# Side-chain replacements in a nanobody against a CoA-binding domain-containing protein

The target was a CoA-binding domain-containing protein.

Target sequence: MQDLINEFISQKRFAIVGATDDPQKYGNEIFKNLRSRGYEVYPVNPRLKELEGSKCYPTLSDIPVKVDVVDIVVPPTVAEEVVKEAKRLGLECIWLQPGAESEAIVSFCQENGMKVVYNVCVMMN

Starting nanobody (both chains numbered sequentially): QVQLVESGGGLVQAGGSLRLSCAASGSTSTIPEMGWYRQAPGKERELVAAINILYYNTYYADSVKGRFTISRDNAKNTVYLQMNSLKPEDTAVYYCAALDARDFYIYWGQGTQVTVSS

This is the structural model for those sequences.
Amino acid sequence: MQDLINEFISQKRFAIVGATDDPQKYGNEIFKNLRSRGYEVYPVNPRLKELEGSKCYPTLSDIPVKVDVVDIVVPPTVAEEVVKEAKRLGLECIWLQPGAESEAIVSFCQENGMKVVYNVCVMMN
Amino acid sequence: QVQLVESGGGLVQAGGSLRLSCAASGSTSTIPEMGWYRQAPGKERELVAAINILYYNTYYADSVKGRFTISRDNAKNTVYLQMNSLKPEDTAVYYCAALDARDFYIYWGQGTQVTVSS
């Protein structure tokens, strides 16, 4: 829904689950795009310690602040675990990038009072 | 594997129009979004316009709103960028880009030069 998209992009702190140093990957372009737009960006990738000068976190739980939006760019099987972790942390705003979503994940978010944006790219909003 | 073929670039006078085309081929069933980036000499590459293939919502950079229109021919897996009221600052190499939702890769075309003379 466009109203939710507008609400999410008006926030400040974004976690990017699936941020990566591979320049051919969507998670790399998302990280660079959001940072260049002035967002506070918290990359999450268990295989990286840093991403382009920013500390990279192994999990959402390792981020030392409460982020506003969880942006998810990993396959649905992984994304399902990420949204469960987000719920445990009280993170209520979930953005599933194209390819990360499933009916089960969207239903889980909605059933647990979590706002969910899906099937649209954050870079294009 | 997705392949992108761009066409339609060229030299045009300020105030003129060009239409870029990007034909996608290969494993295109998992491409939810396509778009156009541009890179001028000495500048960073910027996203210009994009279209979601499933829901048809569009995006435009502020610098091109009202002048550029992105569209898609569903039957041909081809995306177009209609560029009207061109300005010298639109001069750049324009790259077609496609997001593949299966592997989260961005696939890029080779680029097509657009030159707007004053």

All structures and effects on binding described here came from computational prediction, not from experiment.

## Contacts around target Pro98 and Met124

The first mutant carried L99I in the binder's CDR3, where Leu99 lay against target Tyr26 and Pro98. Predicted binding was unchanged, and the starting design remained the running best. Ile99 reached only Tyr26, while binder Glu33 took up contact with Pro98, which may have compensated.

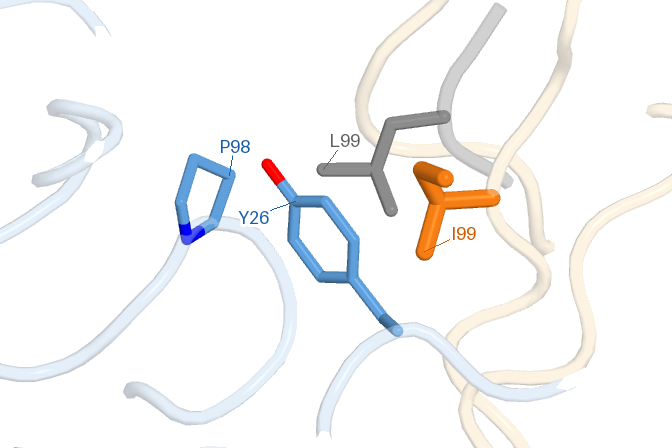
L99I beside target Tyr26 and Pro98, with the old side chain in gray, the new one in orange and target residues in blue. Each close-up shows one of several predicted models, with close polar atoms joined by dashes; the discussion ignores those that don't recur across predictions.

N52Y+Y59L altered CDR2, where Asn52 hydrogen-bonded to the backbone of target Asn119 and Tyr59 rested on target Met124. Predicted binding was much weaker, and the pair was dropped. The complex could not be modelled reliably. A bulky ring may not fit in place of Asn52, but neither replacement was tested alone.

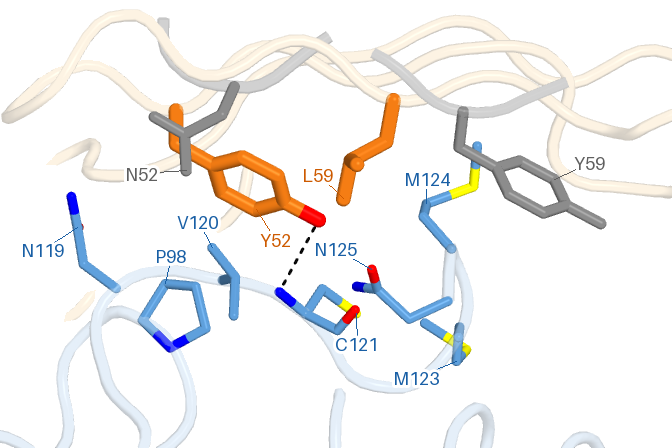
N52Y+Y59L near target Asn119, Cys121 and Met124.

E33L replaced a CDR1 glutamate that hydrogen-bonded to the backbone of target Cys121 and touched Cys121 and Met124. This mutant was expected to be a much stronger binder and became the running best. Leu33 sat against target Pro98 and Cys121. Removing a charge from these largely nonpolar surroundings probably outweighed the lost hydrogen bond.

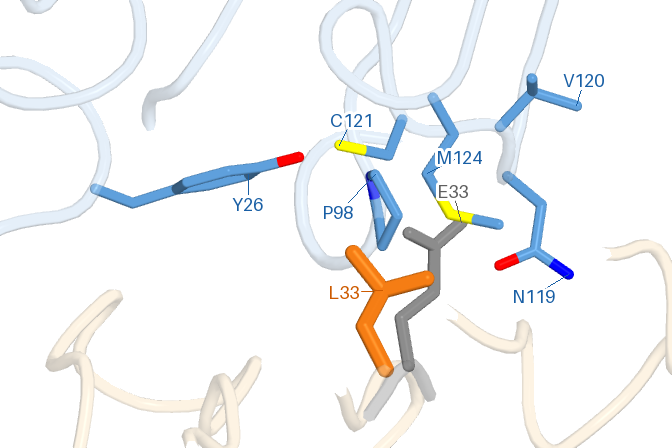
E33L among target Pro98, Cys121 and Met124.

## CDR3 and the surface beside target Tyr26

F104I changed binder Phe104, which made a backbone-to-backbone hydrogen bond with target Tyr26 and nestled against Tyr26, Val73, Val74, Pro75 and Gly99. The replacement was predicted to weaken binding and was not kept. Ile104 retained these contacts except Gly99, and binder Asp103 lost its backbone hydrogen bond to target Lys25. A side chain branched close to the backbone may have fitted this site poorly.

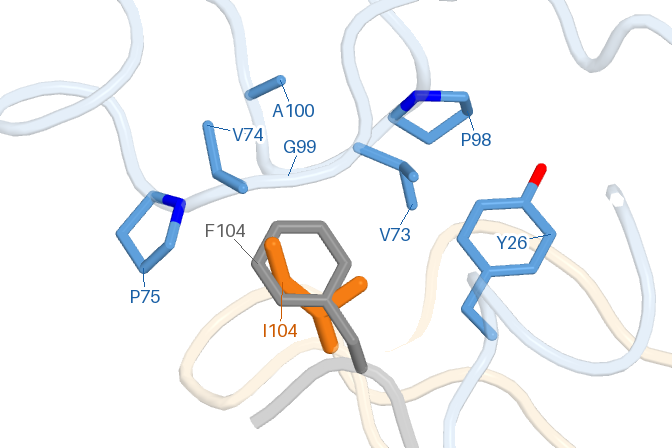
F104I with target Tyr26, Val73, Val74, Pro75 and Gly99.

F104P+Y105W replaced the same phenylalanine and its neighbour Tyr105, which lay along target Gln24 and Lys25. Predicted binding was far weaker than for the running best. Trp105 kept the tyrosine's contacts, whereas Pro104 held only the backbone bond to Tyr26. Proline probably left the nonpolar site unfilled and constrained the loop, although the tryptophan may also have contributed.

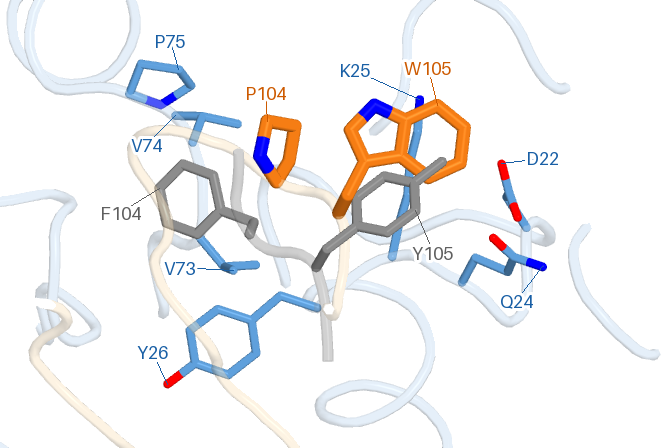
F104P+Y105W with target Gln24, Lys25, Tyr26 and Val73 to Pro75.

In F104M, a flexible thioether replaced the ring lying between target Tyr26 and Pro75. The mutant was expected to bind about as well as the running best and was not adopted. Met104 reproduced the phenylalanine's contacts, suggesting that aromaticity was dispensable. Binder Asp103 again lost its bond to target Lys25, so that loss alone was unlikely to explain the isoleucine result.

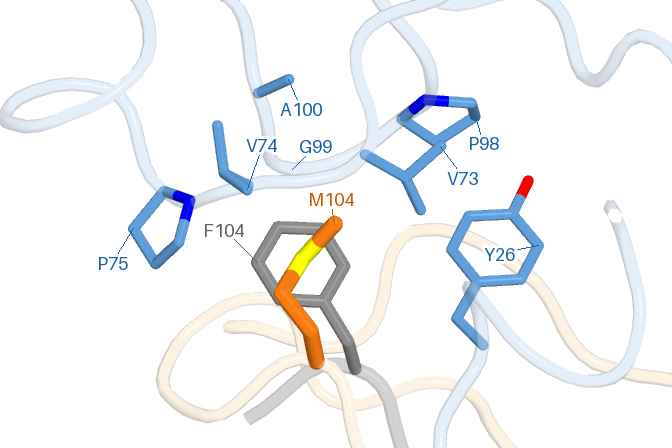
F104M with target Tyr26, Val73 to Pro75 and Gly99.

F104E put a charge in place of Phe104 and its nonpolar contacts. Predicted binding hardly changed, and phenylalanine was retained. Glu104 gave up all the former contacts and formed a salt bridge with target Lys25. Meanwhile, binder Ala101 met target Val73 and made a backbone hydrogen bond with Pro98. The loop apparently found an alternative arrangement of similar value.

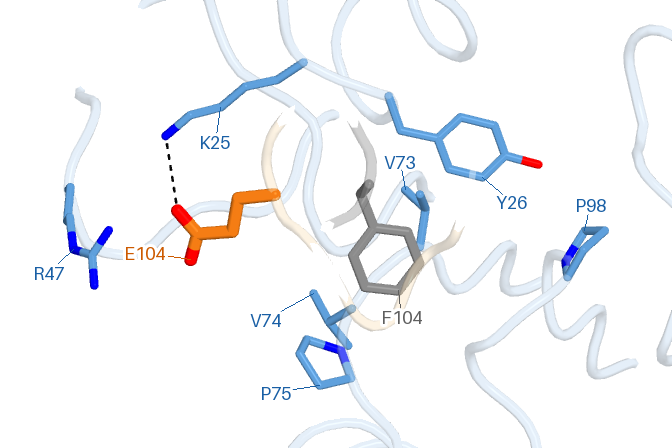
F104E with target Lys25, Tyr26, Val73 and Pro98.

A101Y enlarged a CDR3 alanine that only grazed target Pro98 and Gly99. The result was expected to be a weaker binder and was set aside. Tyr101 lay against Gly99, and binder Phe104 reached target Ala100. These added contacts did not explain the decline, though the ring may have crowded the loop.

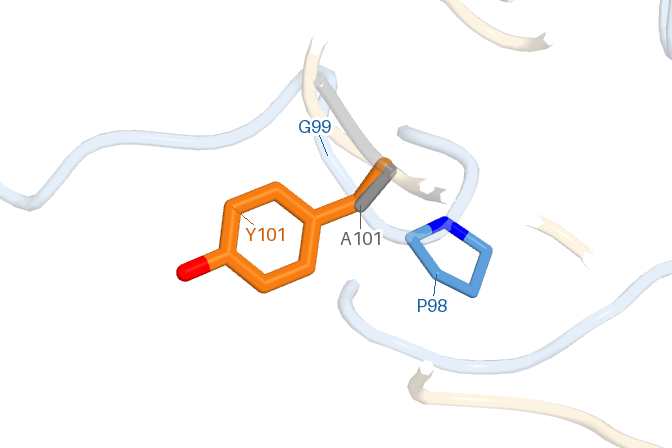
A101Y beside target Pro98 and Gly99.

L33I+F104Y changed both the leucine touching target Pro98 and Cys121 and the phenylalanine beside target Tyr26. Together they left predicted binding about the same, and neither was carried forward. Ile33 exchanged Pro98 for target Met124. Tyr104 lost Pro75 and Gly99 but touched Pro98 and hydrogen-bonded to the target backbone at Pro98 and Ala100. Gains and losses may have cancelled.

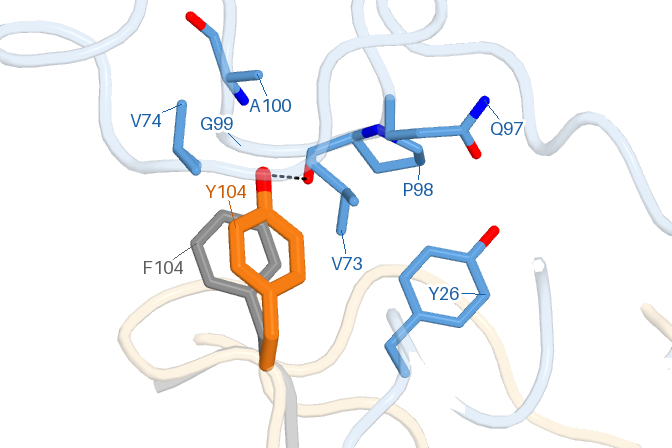
F104Y, from L33I+F104Y, with target Tyr26, Pro98 and Ala100.

## CDR2 and the flanks of the interface

Y59S+L99Y replaced binder Tyr59, on target Met124, and binder Leu99, on target Tyr26. The pair was predicted to weaken binding and was discarded. Both new residues kept the same partners, so the contacts offered no clear explanation. Serine may have covered too little of Met124, or tyrosine may have been too bulky at position 99.

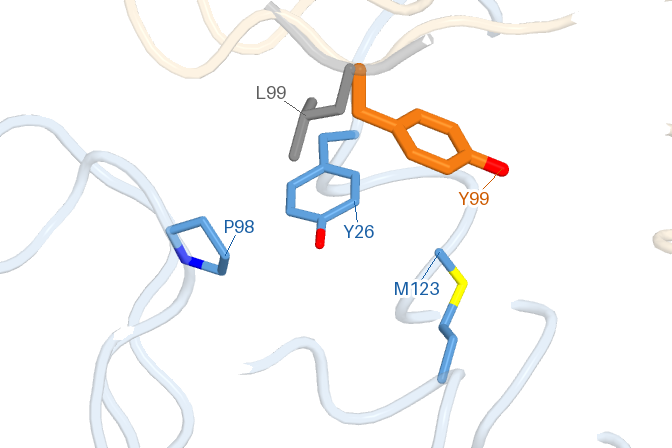
L99Y, from Y59S+L99Y, near target Tyr26 and Pro98.

Y59M changed only the CDR2 tyrosine resting on target Met124. Predicted binding was stronger, and this mutant, which also carried E33L, became the running best. Met59 reached target Val120 and Cys121 as well as Met124, perhaps because a flexible nonpolar chain could follow that surface more closely. Binder Asn57 gained a hydrogen bond to the backbone of target Asn119, while binder Tyr55 lost its bond to that residue.

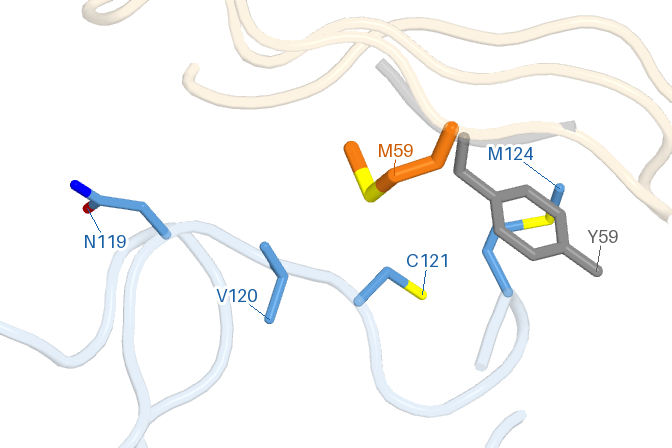
Y59M with target Val120, Cys121 and Met124, the old binder laid onto the new pose.

L54S+Y105T combined replacements in CDR2 and CDR3. Leu54 had no consistent target contact, while Tyr105 hydrogen-bonded to target Asp22 and lay along Gln24 and Lys25. The pair was predicted to strengthen binding, and both joined the running best. Ser54 also stayed clear of the target. Thr105 hydrogen-bonded to Lys25, and binder Asp103 gained a salt bridge and a backbone hydrogen bond with that lysine. The smaller residue may have allowed this polar network to form, but its effect was not separated from that of L54S.

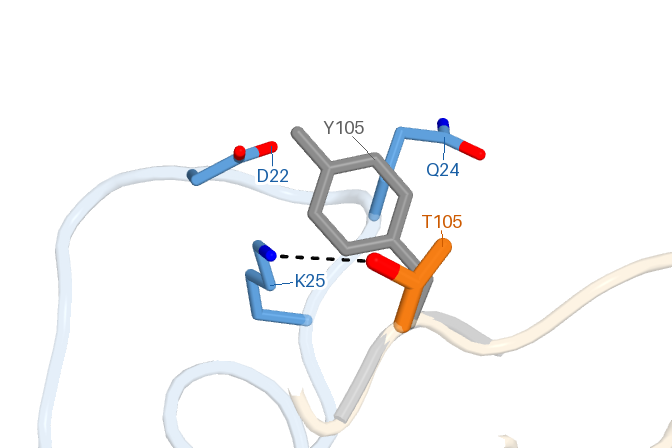
Y105T, from L54S+Y105T, with target Asp22, Gln24 and Lys25.

P32L+I106V altered CDR1 Pro32, against target Pro98 and Gly99, and CDR3 Ile106, which touched target Lys25, Tyr26 and Glu29 and made a backbone hydrogen bond with Gln24. Predicted binding was weaker, so the running best stood. Leu32 kept the proline's partners, but the shorter Val106 lost Lys25 and Glu29. Reduced coverage there, or the loss of proline's rigidity, could have been responsible.

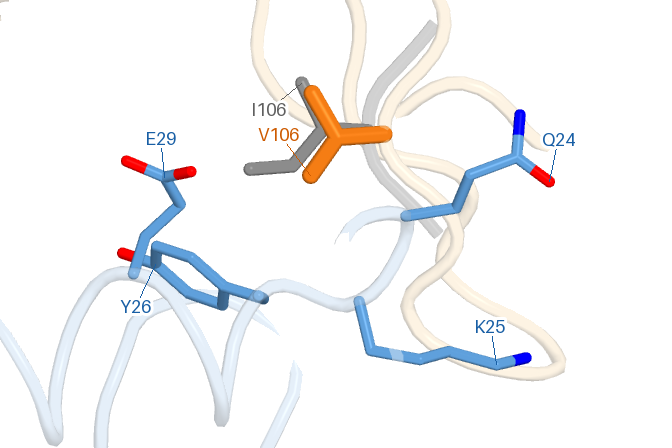
I106V, from P32L+I106V, with target Gln24, Lys25, Tyr26 and Glu29.

Y55S+T105F replaced binder Tyr55, which leaned on target Asn119, and Thr105, which hydrogen-bonded to target Lys25. This mutant was expected to be a weaker binder and was not kept. Ser55 lost steady contact with the target, and Phe105 touched Gln24 and Lys25 without the hydrogen bond. The result was consistent with a preference for a small polar residue at 105, though either replacement could have mattered.

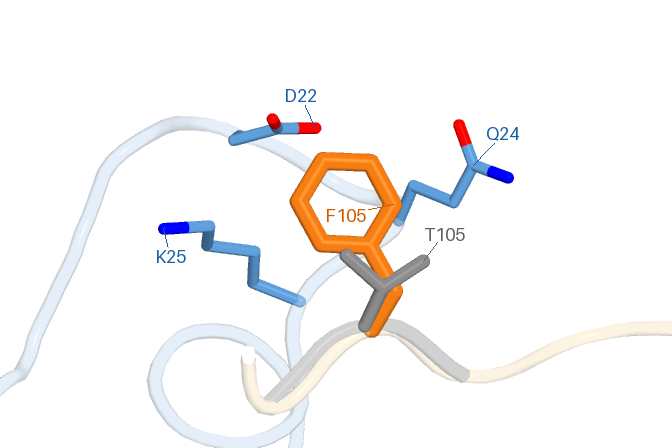
T105F, from Y55S+T105F, with target Gln24 and Lys25.

Y55T replaced the tyrosine on target Asn119 by itself. It had no appreciable effect on predicted binding, and Tyr55 was retained. Thr55 still touched Asn119, although binder Asn57 lost its hydrogen bond there. A large ring seemed unnecessary at this position.

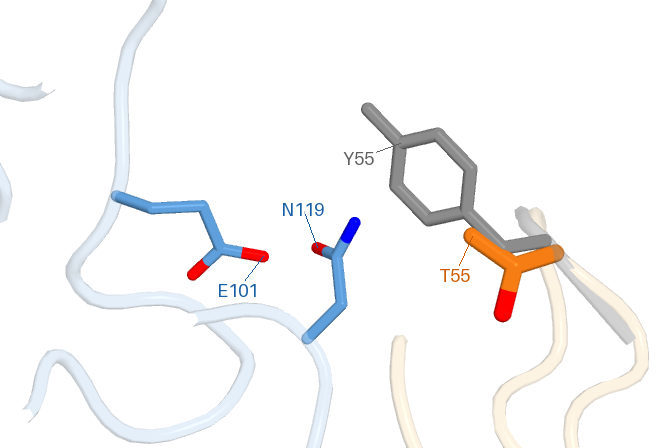
Y55T near target Glu101 and Asn119.

M59Y restored tyrosine in place of the methionine spanning target Val120, Cys121 and Met124. Predicted binding was about the same, and Met59 stayed. Tyr59 touched only Met124, but binder Tyr37 gained a hydrogen bond to target Glu29, among other shifts. Methionine's earlier advantage may therefore have been modest or dependent on the rest of the sequence.

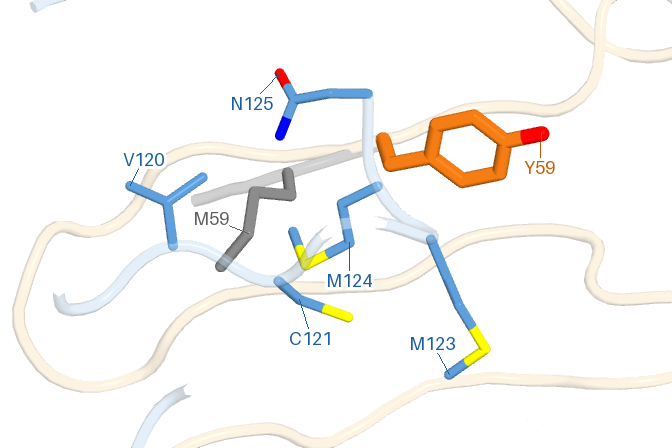
M59Y with target Val120, Cys121 and Met124.

## The complete interface

The best design overall carried E33L+L54S+Y59M+Y105T. It was expected to be a much stronger binder than the starting nanobody, and its interface was modelled with confidence.

Final sequence: QVQLVESGGGLVQAGGSLRLSCAASGSTSTIPLMGWYRQAPGKERELVAAINISYYNTMYADSVKGRFTISRDNAKNTVYLQMNSLKPEDTAVYYCAALDARDFTIYWGQGTQVTVSS

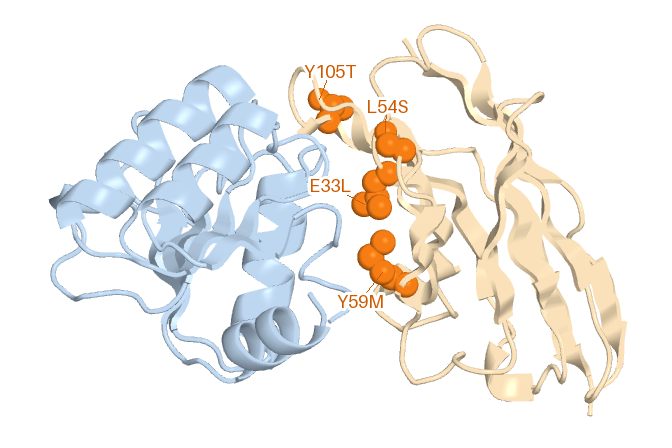
The final complex, with the target in pale blue, the binder in pale orange and side chains that differ from the start as orange spheres.

## What the target wants from a binder

The predictions favored nonpolar side chains facing the target's Pro98 and Val120-to-Met124 surfaces. Leucine in place of glutamate at binder position 33 gave the largest predicted gain, with methionine at 59 a less certain benefit.

CDR3 held the other side through backbone hydrogen bonds from Phe104 and Ile106 to target Tyr26 and Gln24. Position 104 accepted phenylalanine or methionine in the nonpolar site, or glutamate with different contacts. Target Lys25 appeared to suit polar partners, namely Asp103 and Thr105, the latter introduced together with Ser54. The favored design also kept binder Asn52 and Asn57 bonded to the backbone of target Asn119, and framework Arg45 paired with target Glu29.

The predictions argued against isoleucine at binder position 104 and tyrosine at 101. Proline at 104, tyrosine at 52 or 99, phenylalanine at 105 and valine at 106 also warranted caution, although each was tested only alongside another replacement.